# Mutating a minibinder against an McjB C-terminal domain protein

The target was the Microcin J25-processing protein McjB C-terminal domain-containing protein from Bacillus.

Target sequence: MKKRALVKNHEYFTTVHAFVRMMLLNYDFEEAYEKIAIHLFPLYASAKQRGAGLLDIDELHRNGEYLYSLDEDDHLVTSCVSIALTIQSILFSNGSDADLMIGVKKIDDKLFSHAWVQMENGKSIDPNHKNKNLKVLQTYKMSAYAERWVLSLV

Starting binder: MGFLEALRRFIEAIRNEVEDPENFPEAFEEFHRYVLENGFDEDEEEDDEEYREELEELLEELNEVVREKERKWR

Nothing here rests on measurement; every structure and every effect on binding was predicted.

Round 1. The starting binder, the first template, received the mutation F24W. The predicted outcome was a large decline in binding. In helix 2, Phe24 had rested against the target's Phe19, Met22 and Met23. Tryptophan kept only Met22 and reached toward Asn26, suggesting that the larger ring had not settled into this hydrophobic patch.

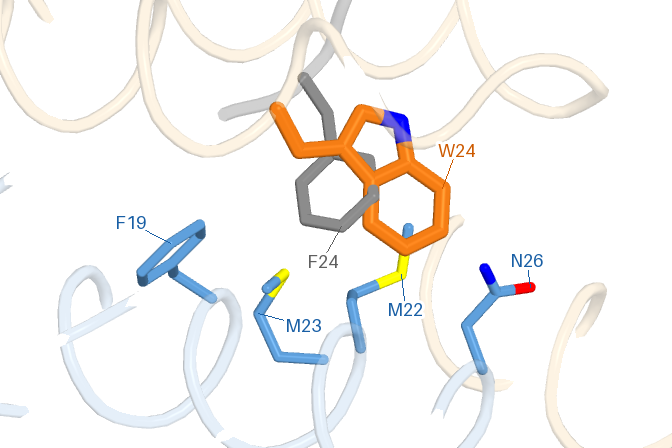
F24W beside target Phe19, Met22, Met23 and Asn26, with the old side chain gray, the new one orange and target residues blue. The close-ups each come from a single predicted structure, whose polar contacts are dashed; some don't hold up in repeat predictions, and the text doesn't count them.

Round 2. The model suggested that L59R, in helix 3, lowered affinity. Leucine had lain against target Glu11 and Thr14. Arginine formed a salt bridge with Glu11 and a hydrogen bond to target Tyr66, but it left Thr14 and the binder shifted. The new polar bonds apparently did not repay the disturbed packing.

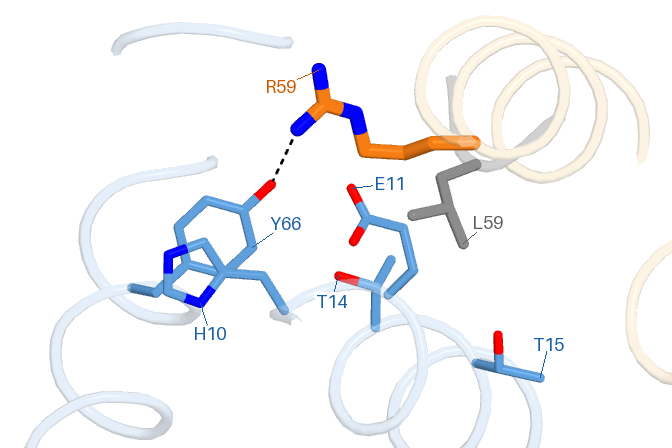
L59R with target His10, Glu11, Thr14, Thr15 and Tyr66.

Round 3. N63E, also in helix 3, was predicted to be roughly neutral, so the template stood. A hydrogen bond to target Arg21 became a salt bridge. Charged groups give up favorable contact with water when they pair, which may explain why the exchange gained nothing evident.

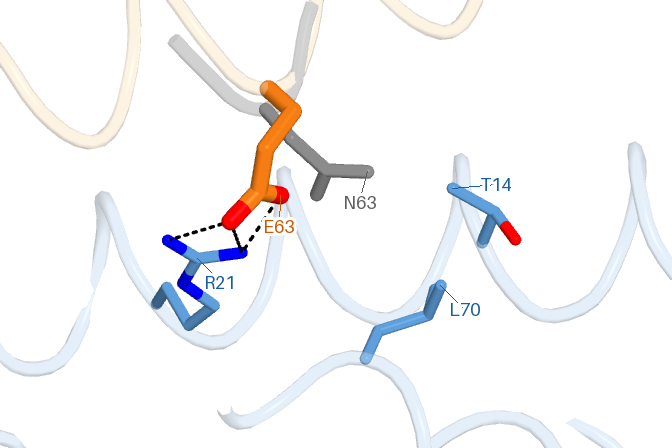
N63E with target Thr14, Arg21 and Leu70.

Round 4. The loop after helix 1 was given E17L, and computed binding declined. Leucine touched target Met22 just as glutamate had, so the greasier side chain found no new partner. Binder Glu56 lost its hydrogen bond to target His10, but that had also happened harmlessly in round 3. The contacts left this result unexplained.

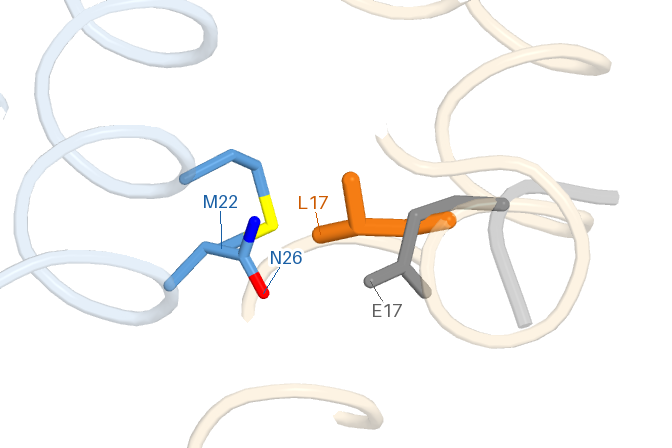
E17L near target Met22 and Asn26.

Round 5. According to the model, E29M in helix 2 raised affinity, and this variant became the template. Glutamate had hydrogen-bonded to target His39. Methionine gave up that bond but still leaned on His39 and extended to target Leu43, while binder Pro25 gained contact with target Phe19. A flexible nonpolar side chain probably suited this leucine-bearing surface better than a charge.

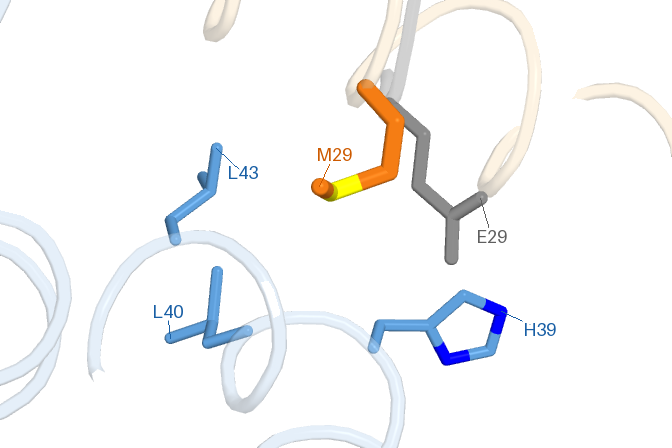
E29M with target His39, Leu40 and Leu43.

Round 6. Together, L7E, F28L, F31L and R67Q were predicted to be strongly unfavorable. In helix 2, Leu28 kept target Phe19 but lost Val16, and Leu31 no longer held target Tyr12 and Thr15. Glu7 added a hydrogen bond to Thr15. Gln67 removed a positive charge near target Arg21, but also a salt bridge to target Asp74. The binder shifted, plausibly through loss of the aromatic rings, though no single mutation could be blamed.

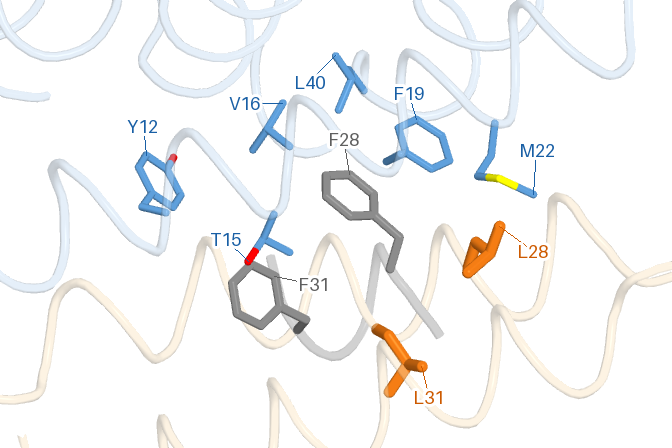
F28L and F31L with target Tyr12, Thr15, Val16, Phe19, Met22 and Leu40.

Round 7. Helix 3 received L55Y, and the modelled outcome was a decline. Tyrosine, like leucine, lay against target Glu11, so its ring and hydroxyl brought no additional partner. The contacts did not reveal why it fared worse.

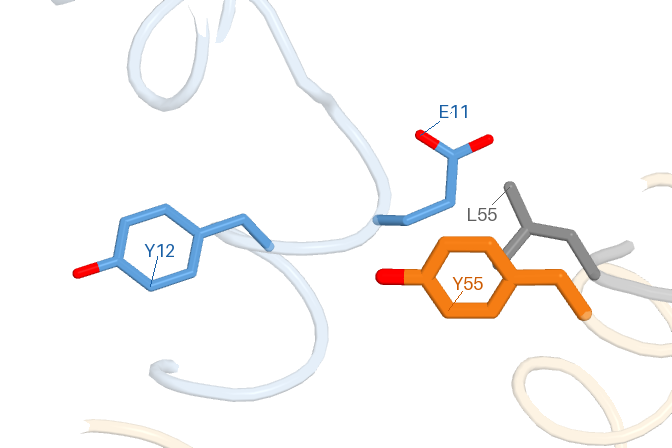
L55Y beside target Glu11 and Tyr12.

Round 8. The model suggested that F10M, E22R, L55I and E70R together left affinity far lower. No reliable bound arrangement emerged, so only the old contacts could be read. Binder Phe10 had covered target Thr15, Ala18 and Phe19, and Glu70 had paired with target Arg21. Glu22 had only grazed target Tyr27, and Leu55 had touched target Glu11. Removing a ring and setting arginine against arginine were both plausible causes.

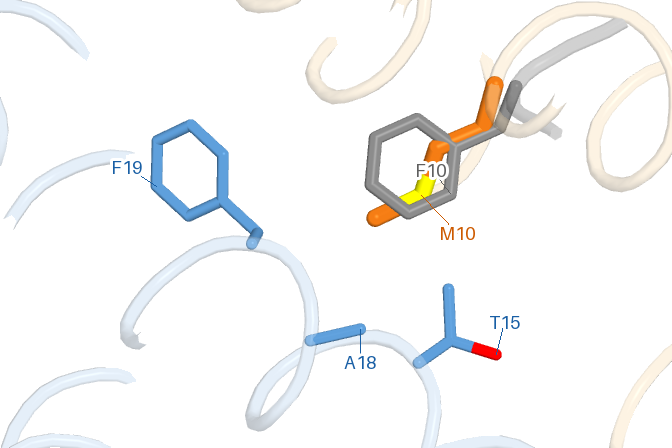
F10M with target Thr15, Ala18 and Phe19.

Round 9. E70T, late in helix 3, was unfavorable for predicted binding. The salt bridge to target Arg21 disappeared, and the short, neutral threonine only brushed Arg21 and Leu25. Glutamate's reach and charge both seemed useful here.

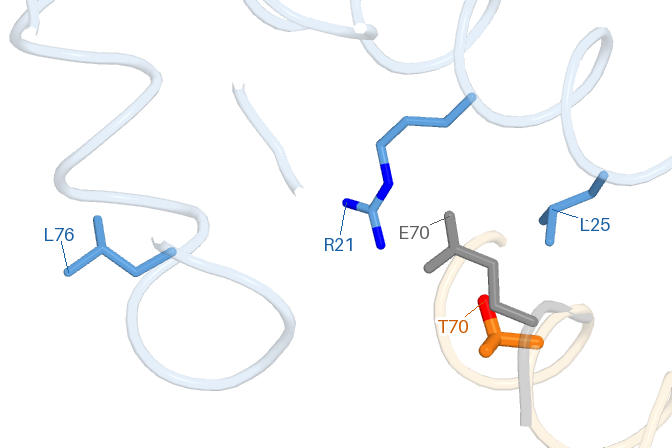
E70T with target Arg21, Leu25 and Leu76.

Round 10. F24W was tried again, now on the template carrying Met29. Predicted binding improved, and the mutation was kept. This time tryptophan retained target Phe19, Met22 and Met23, and binder Glu17 gained a hydrogen bond to target Asn26. Only E29M distinguished this variant from that of round 1, so Met29 may have seated helix 2 in a way that accommodated the larger ring. A mutation's value could evidently depend on the rest of the binder.

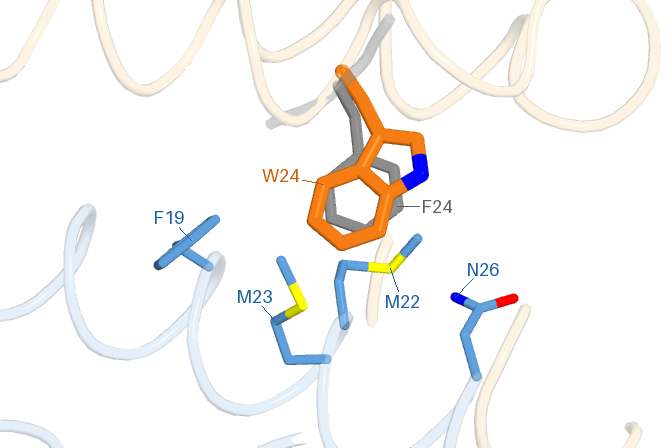
F24W on the Met29 template, with target Phe19, Met22, Met23 and Asn26.

Round 11. In the model, E70K left affinity far lower than before. Lysine abandoned target Arg21 for Leu25 and Val77, and binder Trp24 slipped off target Phe19. Reversing the charge cost more than removing it had in round 9, consistent with repulsion from Arg21 on top of the lost salt bridge.

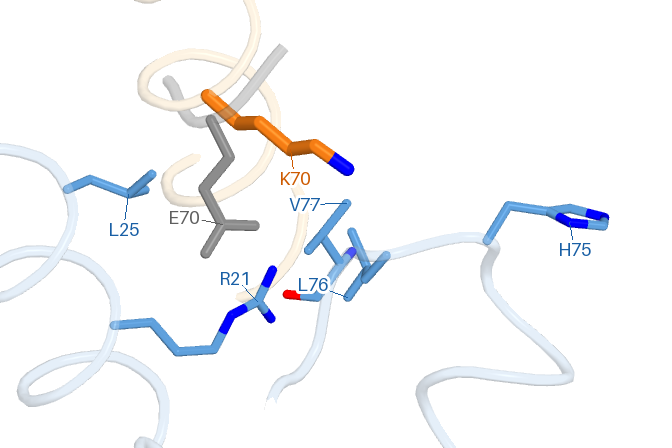
E70K with target Arg21, Leu25, His75, Leu76 and Val77.

Round 12. The combination of P25V, F40P, D43E and N63E was computed to be favorable, and all of it entered the template. In helix 2, Val25 kept target His39 and traded Met23 for Phe19, while nearby Pro21 gained target Asn26 and Tyr27. In the loop, Pro40 kept target Asn9 but lost Tyr12, and position 43 still had no lasting contact. Glu63 paired with target Arg21, which alone had been neutral on an earlier template. Better hydrophobic packing by valine was plausible, but credit belonged to the set.

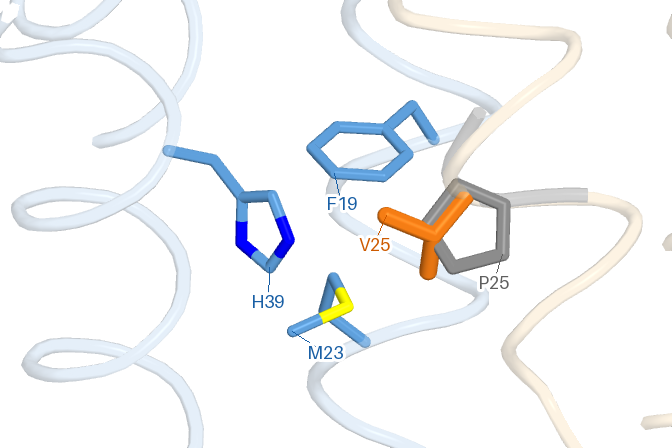
P25V with target Phe19, Met23 and His39.

Round 13. Helix 2 received F28M, with a large predicted decline in binding. Phenylalanine had spanned target Val16 and Phe19. Methionine kept Phe19 and touched Met22, but left Val16. Being hydrophobic was apparently not enough; the site seemed to need a broad, rigid ring.

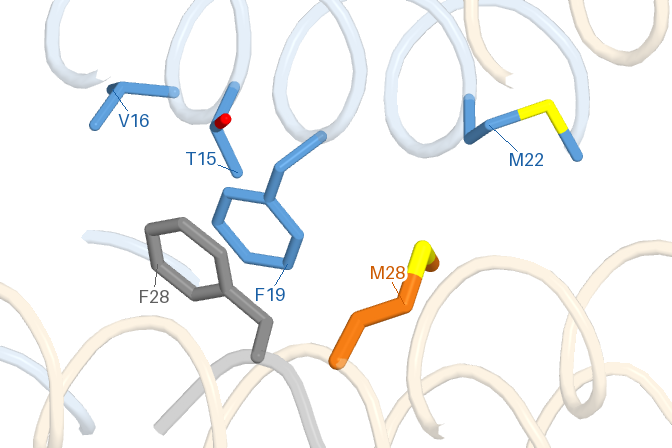
F28M with target Thr15, Val16, Phe19 and Met22.

Round 14. The model suggested that W73M, near the binder's C-terminus, left affinity about where it was, and the template stayed. Methionine preserved packing on target Leu25 but could not reproduce tryptophan's hydrogen bond to that residue's backbone. The bond therefore seemed dispensable.

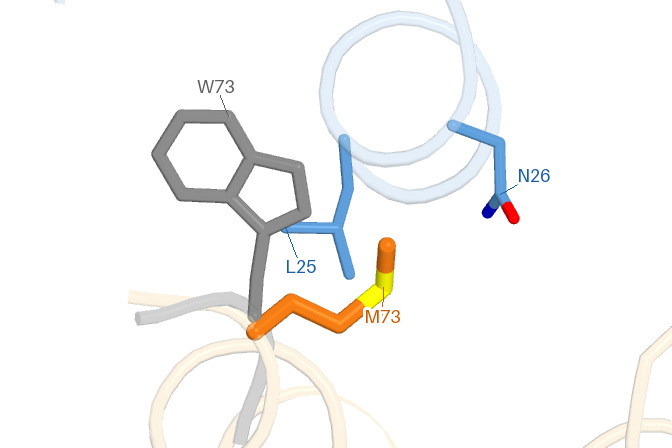
W73M beside target Leu25 and Asn26.

Round 15. G2K was about neutral for predicted binding and was not kept. Neither glycine nor lysine at this N-terminal position made stable contact with the target, so the added charge had little to act on.

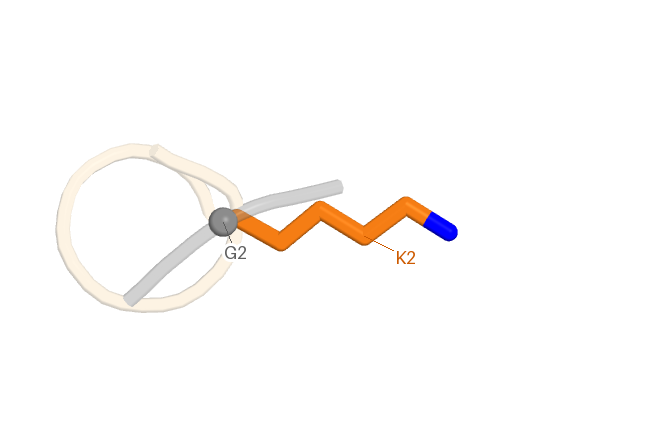
G2K, with no target residue close enough to be drawn.

Round 16. The binder was given F28T, and computed binding fell sharply. The small, polar threonine touched only target Phe19, and binder Leu7 and Phe10 both lost target Thr15. Like leucine and methionine before it, threonine failed to hold target Val16, strengthening the inference that phenylalanine's shape mattered.

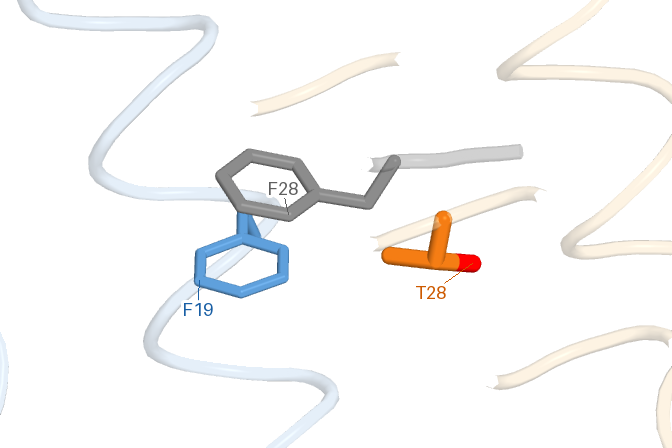
F28T beside target Phe19, with the old binder laid onto the new pose.

Round 17. The model suggested that I14L, in helix 1, left affinity essentially unchanged, and the template kept isoleucine. Both isomers rested on target Met22, which seemed indifferent to where the side chain branched.

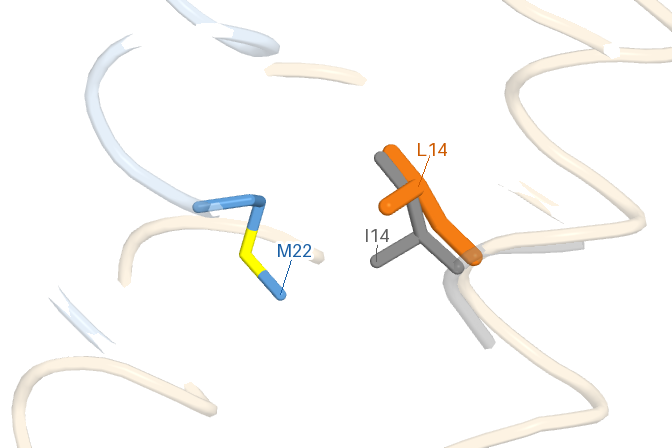
I14L beside target Met22.

The best design was that of round 12, carrying F24W, P25V, E29M, F40P, D43E and N63E. It was predicted to bind far better than the starting binder, with a confidently modelled interface.

Final binder: MGFLEALRRFIEAIRNEVEDPENWVEAFMEFHRYVLENGPDEEEEEDDEEYREELEELLEELEEVVREKERKWR

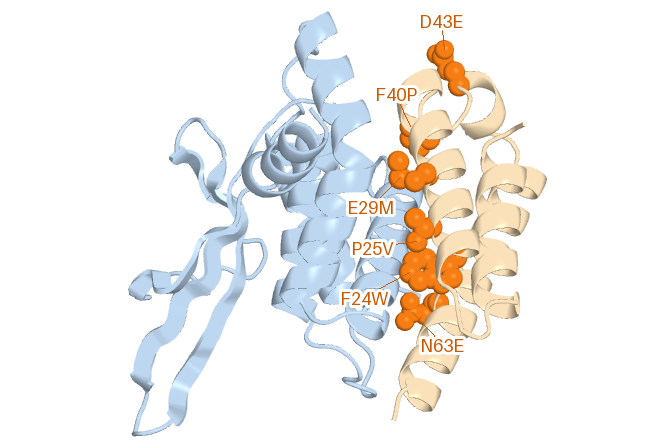
The final complex, with the target pale blue, the binder pale orange and side chains that differ from the start as orange spheres.

The predictions favored, above all, close hydrophobic packing by the binder's helix 2. Position 28 needed phenylalanine across target Val16 and Phe19. Position 29 preferred methionine to glutamate against target His39, Leu40 and Leu43. Position 24 favored tryptophan over target Phe19, Met22 and Met23, but only with Met29 present. Binder Phe10, Val25 and Phe31 extended this surface, although none was tested alone.

In helix 3, the predictions favored glutamate at position 70 to pair with target Arg21, and leucines at 55 and 59 against target Glu11. Positions 2, 14, 63 and 73 tolerated the substitutions tried. The changes to avoid were a smaller, nonaromatic residue at 28, a positive charge or threonine at 70, arginine at 59, tyrosine at 55 and leucine at 17. Adding a salt bridge did not by itself improve predicted binding.